The binder covers a largely helical face of thioredoxin 1 from the Pseudomonas syringae group, where a patch of aromatic and aliphatic side chains is bordered by lysines, arginines and several acidic residues.

The target sequence is: MSVIVVNDDEFVKALEKKPPFLLAEFSRPGKNTFGEDDYSTRTGKIMDDLALEYDGKVVILRLPMESCEKTVKAYNVESVPTVIFFKQGERLETVTDFHLKFWFKTRLNEWLAQE

The starting binder is an antibody Fv: VH: QVQLVQSGAEVKKPGASVKVSCKASGYNITKYWMSWVRQAPGQGLEWMGVILTDGLTLYAQKLQGRVTMTTDTSTSTAYMELRSLRSDDTAVYYCARLTLRGLDVWGQGTTVTVSS VL: DIQMTQSPSSLSASVGDRVTITCRASEDVDDYLSWYQQKPGKAPKLLIYAGSRLHTGVPSRFSGSGSGTDFTLTISSLQPEDFATYYCQQLYDGVTFGQGTKLEIK

Folding the sequences together gives this model.
């Protein structure tokens, strides 16, 4: 139902289960120079909403950059937000720019329809 | 100099379809999303949907199944087709460029009248 | 769907007045909130984006504030050309407009 926060070992175990669709959100939440939520924080809110909306269809994990150093290196994650899409345990797409909730919904709906 | 120019007014009977065109100039249509918005006489703005740069779409739930949005990149033109027209589809139809800032460039509008 | 409710639906004001229009979202939209001005027979024009940021070429008498669910558009000193209908619009989850606020000359 909600986004699951994981460390390196928990992420590996989740991928080994080969869920049909998984989103990995790499996060370092904070504020921008104007005191507003930064894009990592904003992406986190979008992932929280998507986890509720796509419950039972898409697994959504949050990987804090500071507790997932092995995974960050393994997937060459250089910035936040970064969201990696997995299909049955295999990387499908890496997204490094900020995107609105409806942008993610168009991708998820297309992928679900192909099954 | 960014501009969206729409096709002309249409009069249709109930049950027909209408396809409105929206030609973009002064920018690259493949780099921005295009949304369609309609406004019935004396009423507010109603969002119809959006087509993204890769051709994926998201439609307003009440129009799902009746609307199709496409783009033709070779002519820099977006299209909106509304099928199975009813009298309450009478409205001015706008195309508008959608960004994170909202709808920053609008077409001039296309009046579609549905009457028997 | 996220519902957007504007208040008031209409108001009358005089040139020079300070005018405030509010917009409430049924769900948290962060600051993904834009304001538009529409004059009769014309397409809307973007005024404010991200809740409070002024679009290019918009006079500084227009300002926006708020985040989350409660937003305000303010015109600090009303000019004759400001008599129009104003719409708020969220873009967090799809696009939804408020029902509009008609601002008329008193």
């Amino acid at each position: 139902m909600s986004v699951i926060v994981v460390n390196d070992d928990e992420f590996v175990k989740a991928l080994e289960k080969k869920p049909p669709f998984l989103l990995a959100e790499f996060s370092r939440p904070g504020k921008n120079t104007f005191g507003e939520d930064d894009y990592s924080t904003r992406t986190g809110k979008i992932m929280d909403d998507l986890a509720l909306e796509y419950d039972g269809k898409v697994v959504i994990l949050r990987l804090p950059m500071e507790s997932c150093e092995k995974t960050v290196k393994a997937y060459n994650v250089e910035s936040v937000p970064t969201v990696i899409f997995f299909k049955q345990g295999e990387r499908l797409e890496t997204v490094t720019d900020f995107h609105l909730k409806f942008w993610f919904k168009t991708r998820l709906n297309e992928w679900l329809a192909q099954e | 100099q960014v501009q969206l120019v729409q096709s002309g007014a249409e009069v249709k009977k109930p049950g027909a379809s209408v396809k409105v065109s929206c030609k973009a100039s002064g920018y690259n249509i493949t780099k921005y999303w295009m949304s369609w918005v309609r406004q019935a006489p004396g009423q507010g703005l109603e969002w119809m949907g959006v087509i993204l740069t890769d051709g994926l779409t998201l439609y307003a739930q009440k129009l799902q199944g009746r609307v199709t949005m496409t783009t033709d990149t070779s002519t820099s033109t977006a299209y909106m087709e509304l099928r199975s027209l009813r009298s309450d589809d009478t409205a001015v139809y706008y195309c508008a460029r959608l960004t994170l800032r909202g709808l920053d460039v609008w077409g001039q509008g296309t009046t579609v009248t549905v009457s028997s | 769907d996220i519902q957007m409710t504007q208040s008031p639906s209409s108001l009358s004001a005089s040139v020079g007045d300070r005018v405030t229009i509010t917009c409430r979202a049924s769900e948290d939209v962060d600051d993904y909130l834009s304001w538009y001005q529409q004059k009769p027979g014309k397409a809307p024009k973007l005024l404010i984006y991200a809740g409070s940021r002024l679009h290019t070429g918009v006079p500084s008498r227009f300002s926006g504030s708020g985040s989350g669910t409660d937003f305000t558009l303010t015109i600090s000193s009303l000019q004759p050309e400001d008599f129009a209908t104003y719409y708020c619009q969220q873009l967090y989850d799809g696009v939804t407009f408020g029902q509009g606020t008609k601002l008329e000359i008193k």

All structures and binding changes here are computed rather than measured, and may be mistaken. Binder residues are marked HC (heavy chain) or LC (light chain), and unmarked residues belong to the target. Numbering is sequential along each chain, not an antibody scheme. Each round is compared with the parent sequence, the best design so far.

What does HC Leu56Trp/LC Tyr92Ser do in CDR-H2 and CDR-L3?

Computed binding goes down. HC Leu56 lies against Thr106, Arg107 and Glu110, whereas tryptophan keeps only Arg107. LC Tyr92 hydrogen-bonds to Lys45 and Asp49 and also contacts Ile46 and Lys101, while serine merely grazes Lys101 and Phe102. Either loss could be responsible.

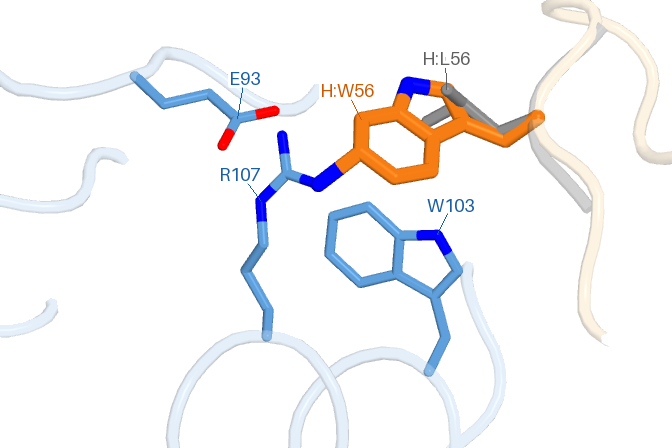
HC Leu56Trp near Glu93, Trp103 and Arg107, with the old binder laid onto the new pose, the old side chain gray, the new orange and target residues blue. Only one of the repeated predictions is pictured each time, with dashes for its possible hydrogen bonds; the text goes by what most predictions agree on, which may be fewer bonds.

How does LC Asp93Trp fare in CDR-L3?

It sends computed binding far down. The aspartate forms salt bridges with Lys101 and Lys105, despite the target's like-charged Glu53 nearby. The mutant has no reliable pose, so blaming the lost charge or the added bulk is an inference.

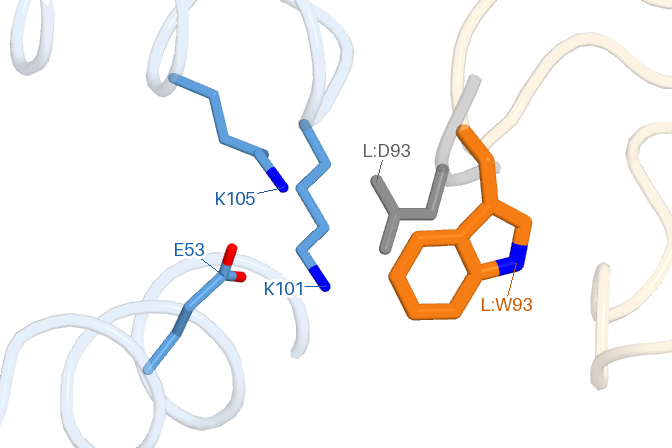
LC Asp93Trp beside target Glu53, Lys101 and Lys105.

What follows from HC Asp54Ala/LC Arg53Tyr, in the second CDR of each chain?

Computed binding falls. Alanine gives up the salt bridge from HC Asp54 to Arg107, and tyrosine replaces the one from LC Arg53 to Glu36 with a hydrogen bond. Losing two charge pairs plausibly outweighs a new contact between HC Leu100 and Tyr39, though this round cannot separate the mutations.

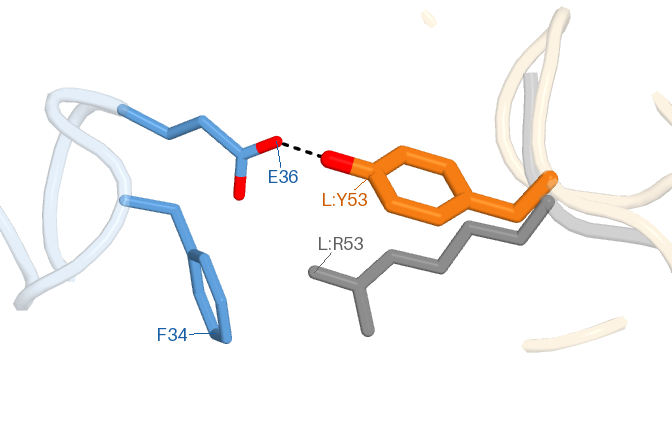
LC Arg53Tyr with Phe34 and Glu36.

What about HC Leu98Asn/LC Asp93His, in the third CDRs?

The drop in computed binding is large, and the complex cannot be modelled confidently. HC Leu98 only brushes Phe102 in the parent sequence, while histidine removes the negative charge facing Lys101 and Lys105. That charge is a likely factor, but a polar asparagine near Phe102 may also cost something.

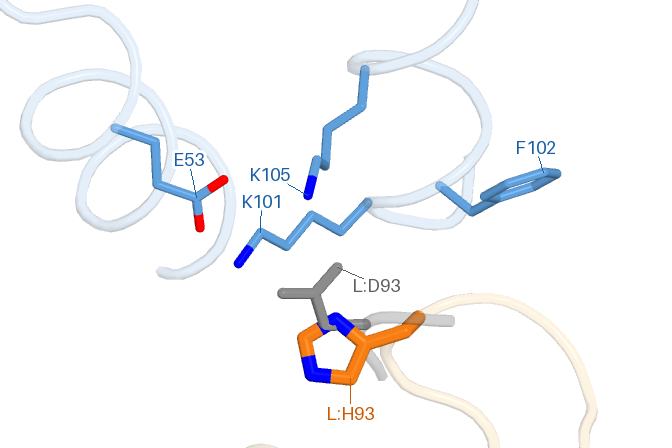
LC Asp93His among target Glu53, Lys101, Phe102 and Lys105.

How does the design respond to LC Tyr32Arg/LC Tyr92Arg, in CDR-L1 and CDR-L3?

Computed binding goes down steeply, with no dependable pose. LC Tyr32 normally hydrogen-bonds to Arg42 and rests on target Phe98 and Leu100, while LC Tyr92 lies by Lys45 and Lys101. The arginines probably sacrifice ring packing and bring positive charge to an already basic area.

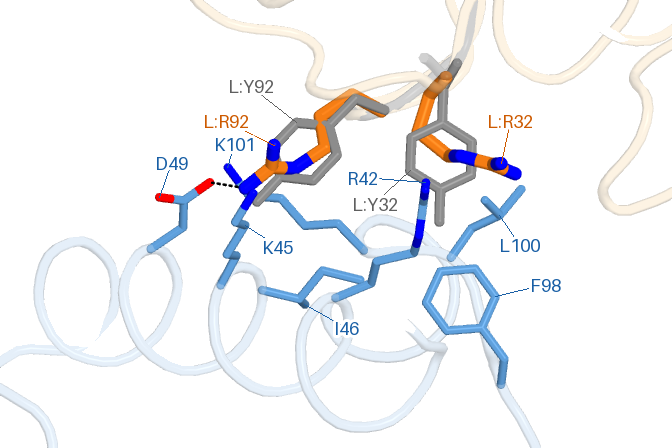
LC Tyr32Arg/LC Tyr92Arg with target Arg42, Lys45, Asp49, Phe98, Leu100 and Lys101.

What happens with LC Asp93Leu?

Again computed binding plunges, and no trustworthy pose emerges. Leucine resembles aspartate in shape but cannot form salt bridges to Lys101 and Lys105. Alongside tryptophan and histidine, it suggests that the missing carboxylate matters more than size.

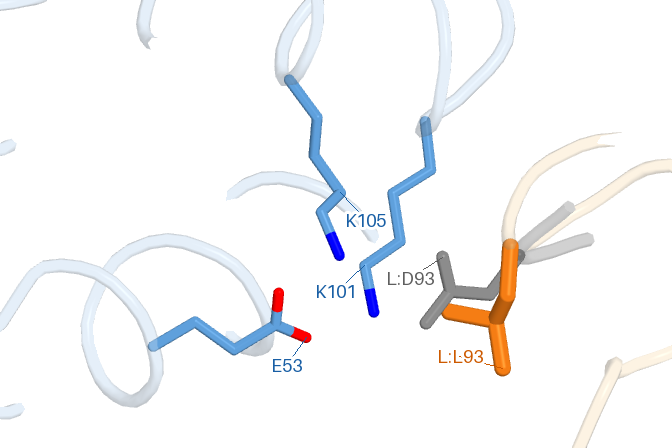
LC Asp93Leu near target Glu53, Lys101 and Lys105.

Where does HC Thr53Glu, in CDR-H2, lead?

Computed binding goes up, and the mutation joins the parent sequence. Threonine has no lasting contact, whereas glutamate hydrogen-bonds to Trp103 and forms a salt bridge with Arg107. Its length and charge appear to put an idle position to work. Elsewhere, HC Trp33 gains contact with target Leu100, and LC Asp28 stops packing against Lys45.

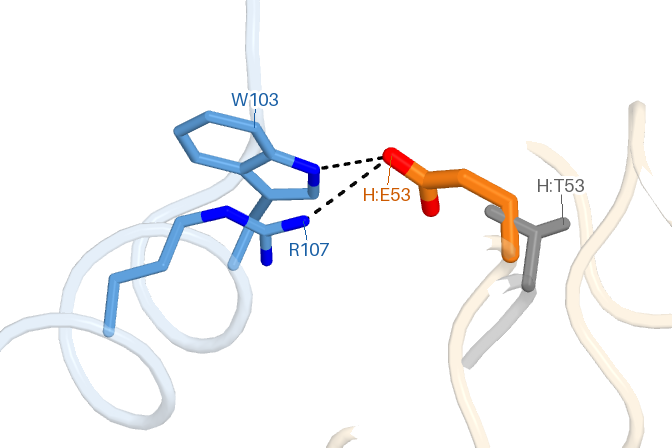
HC Thr53Glu with Trp103 and Arg107.

What is the effect of HC Glu53Ser/HC Leu56Gly?

This pair brings computed binding down. Serine loses the new links to Trp103 and Arg107, and glycine reduces the leucine's packing along Thr106, Arg107 and Glu110 to a faint touch on Glu110. Both plausibly loosen the hold of CDR-H2 on this helix.

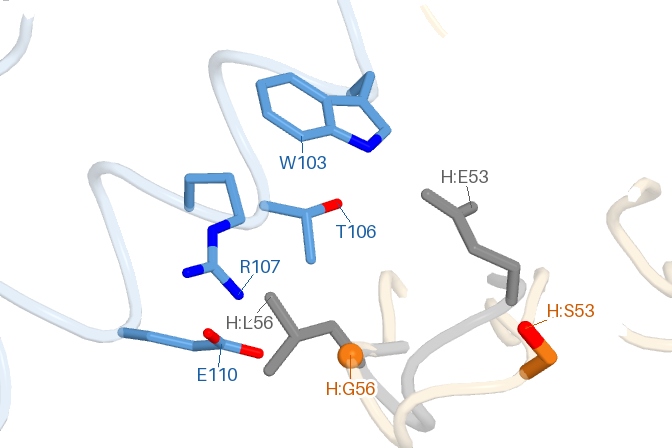
HC Glu53Ser/HC Leu56Gly alongside Trp103, Thr106, Arg107 and Glu110.

How does HC Val50Asp/LC Asp31Gly play out in CDR-H2 and CDR-L1?

Computed binding falls sharply, and the pose shifts. HC Val50 sits against Phe102, but aspartate only skims target Leu100, and glycine removes the salt bridge from LC Asp31 to Arg42. HC Trp33 and HC Leu52 both leave Phe102, the former moving to Phe98 and His99, while HC Trp47 takes up contact with Phe102. A charge beside the hydrophobic patch may drive this, though the lost bridge could contribute.

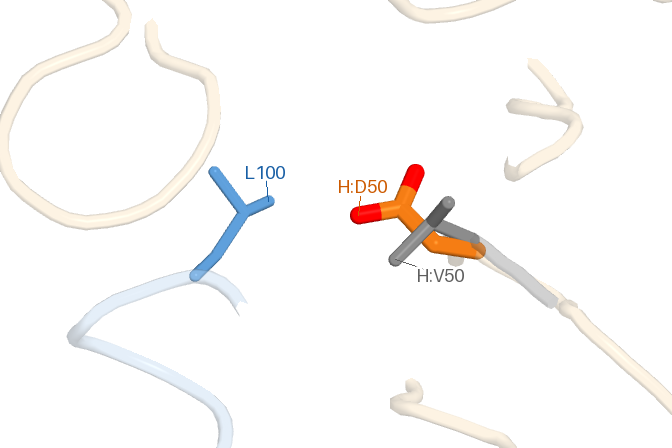
HC Val50Asp near target Leu100, with the old binder laid onto the new pose.

What does LC Tyr92Met change?

Computed binding declines. Tyrosine contacts Ile46, Asp49 and Lys101 and hydrogen-bonds to Asp49, while methionine makes only glancing contact with the last two. The flexible side chain seems to offer nothing in exchange.

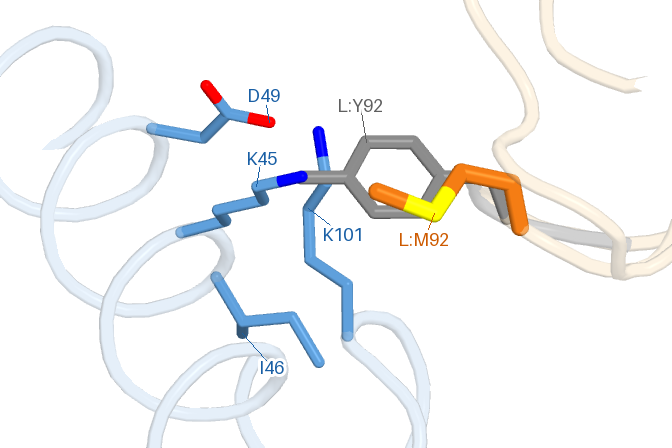
LC Tyr92Met with Lys45, Ile46, Asp49 and Lys101.

And LC Tyr32Val?

Here too computed binding goes down. Valine retains target Leu100 but loses Phe98 and the hydrogen bond to Arg42, presumably for lack of reach and a hydroxyl. Several heavy-chain contacts with the hydrophobic patch also lapse, although LC Leu91 picks up Phe102.

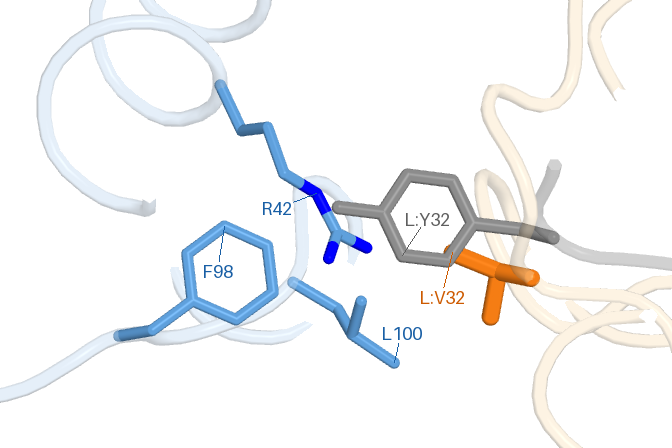
LC Tyr32Val beside target Arg42, Phe98 and Leu100.

What comes of HC Leu52Phe, in CDR-H2?

Computed binding rises, and the parent sequence takes on the phenylalanine. Both side chains touch Phe102, Trp103 and Thr106, so the contacts alone do not explain the gain. The larger, flat ring may fit its aromatic neighbors more closely.

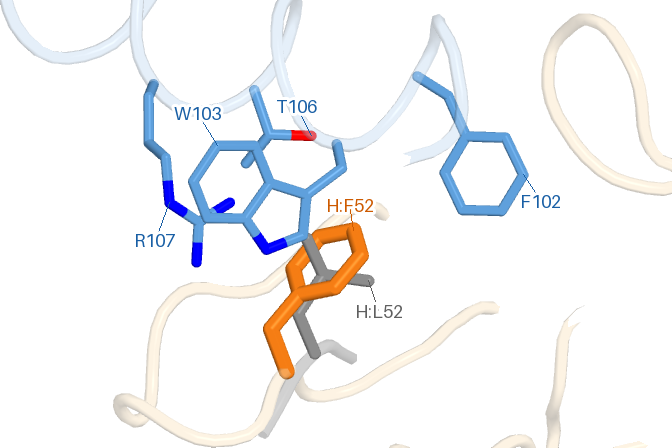
HC Leu52Phe with Phe102, Trp103, Thr106 and Arg107.

How does HC Leu98Ile/HC Leu100Met perform in CDR-H3?

Computed binding holds about level, so the pair is not kept. HC Leu98 by now packs against Phe102, which isoleucine scarcely reaches. Methionine keeps Phe98 and trades target Leu100 for Tyr39. These hydrophobic swaps may each be minor, or may cancel.

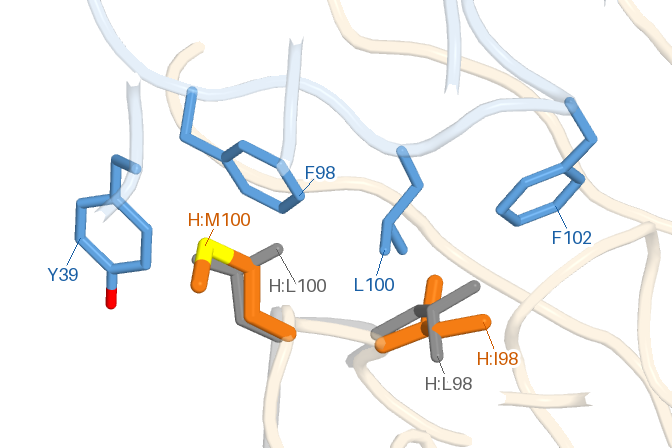
HC Leu98Ile/HC Leu100Met with target Tyr39, Phe98, Leu100 and Phe102.

What does LC Tyr92Leu bring?

There is little change in computed binding, and tyrosine stays. Leucine loses the hydrogen bond to Asp49 but still contacts Lys101, and its backbone hydrogen-bonds to the backbone of Lys101 and Phe102. That compensation, absent with methionine, may explain why leucine is tolerated.

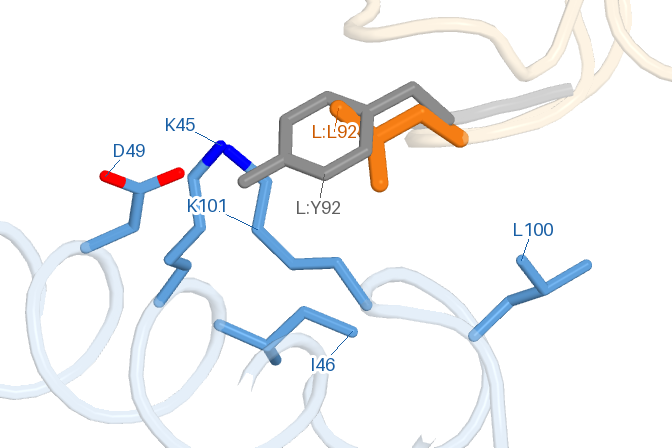
LC Tyr92Leu among target Lys45, Ile46, Asp49, Leu100 and Lys101.

What about HC-adjacent CDR-L3 and its mutation LC Val95Ile?

Computed binding is essentially unmoved, and the parent sequence stands. Isoleucine reaches Phe102 where valine has no stable contact, so an added contact need not yield a predicted gain.

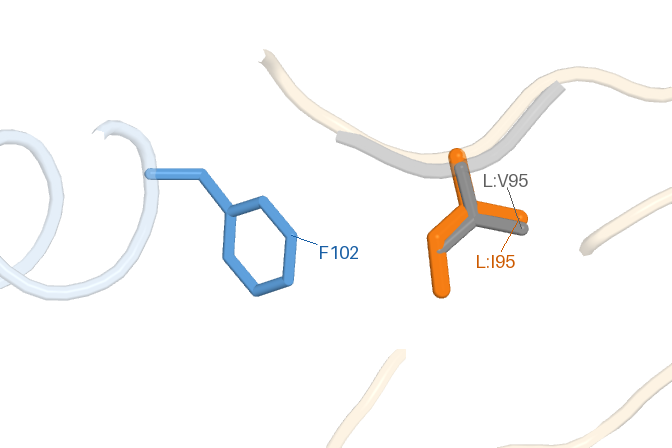
LC Val95Ile next to Phe102.

How does HC Asp54Ser turn out?

It lowers computed binding. The salt bridge to Arg107 disappears, and serine finds no steady partner. Unlike the earlier alanine, this mutation comes alone, and it suggests that the acid matters even with HC Glu53 beside it.

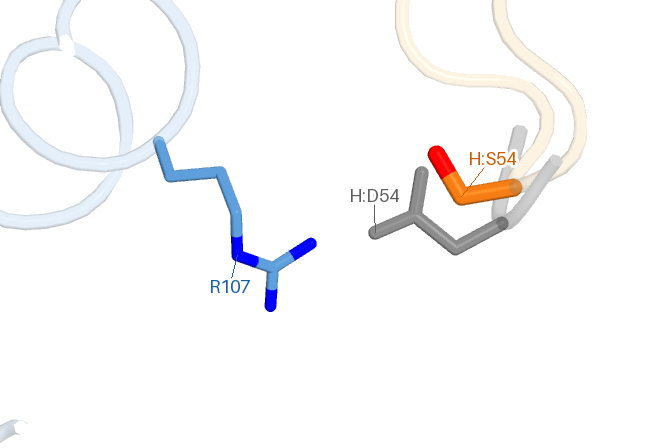
HC Asp54Ser with Arg107.

What results from HC Trp33Met/LC Tyr92Leu, in CDR-H1 and CDR-L3?

Computed binding goes up, and both mutations are kept. HC Trp33 touches target Leu100, Phe102 and Trp103, while methionine keeps only Phe102. LC Leu92 again exchanges the Asp49 hydrogen bond for backbone bonds to Lys101 and Phe102, and now also reaches Ile46. LC Asp93 gains packing against Lys105, whereas HC Glu53 loses its hydrogen bond to Trp103 and HC Leu98 leaves Phe102. Since the leucine alone is neutral, the gain seems to need the methionine, by itself or in combination, perhaps because it lets CDR-L3 settle closer.

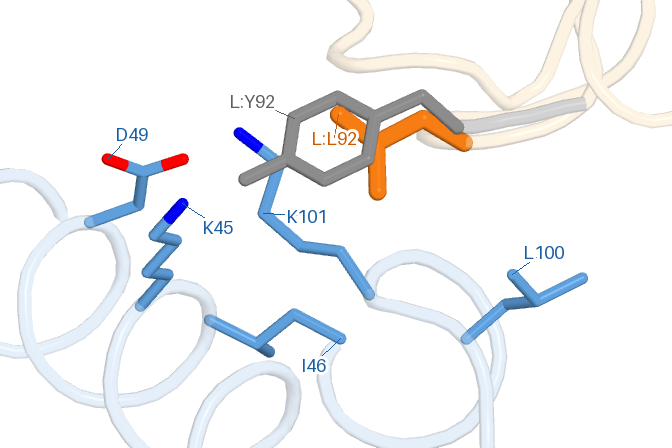
LC Tyr92Leu with target Lys45, Ile46, Asp49, Leu100 and Lys101.

The best design overall carries HC Trp33Met/HC Leu52Phe/HC Thr53Glu/LC Tyr92Leu. Its computed binding is far above the starting design's, and its interface is predicted with confidence.

Its sequence is: VH: QVQLVQSGAEVKKPGASVKVSCKASGYNITKYMMSWVRQAPGQGLEWMGVIFEDGLTLYAQKLQGRVTMTTDTSTSTAYMELRSLRSDDTAVYYCARLTLRGLDVWGQGTTVTVSS VL: DIQMTQSPSSLSASVGDRVTITCRASEDVDDYLSWYQQKPGKAPKLLIYAGSRLHTGVPSRFSGSGSGTDFTLTISSLQPEDFATYYCQQLLDGVTFGQGTKLEIK

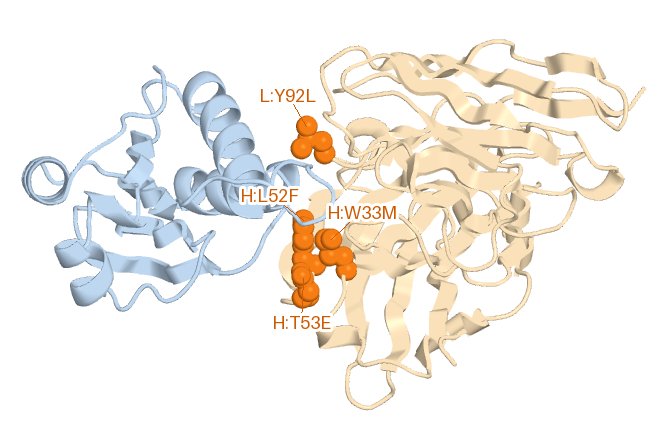
The whole final complex, with the target pale blue, the binder pale orange and side chains that differ from the start as orange spheres.

The predictions favor a binder that covers target Phe98, Leu100, Phe102 and Trp103 with hydrophobic side chains. That means phenylalanine at HC 52 and tyrosine at LC 32, supported by leucines at HC 56, HC 58, HC 100 and LC 91. Methionine at HC 33 is favored together with leucine at LC 92.

Around that patch, they favor acids facing the target's basic residues: above all LC Asp93 for Lys101 and Lys105, and HC Asp54 for Arg107. Glutamate at HC 53 helps when introduced, though it is not among the final design's main contacts. The salt bridges from LC Asp31 to Arg42 and LC Arg53 to Glu36 persist, but neither is tested alone. The changes to avoid are removing these acids, shortening LC Tyr32, and giving up the contacts at LC 92 without compensation. Paired mutations also argue, less firmly, against a charge beside Phe102 and against arginines facing the basic rim.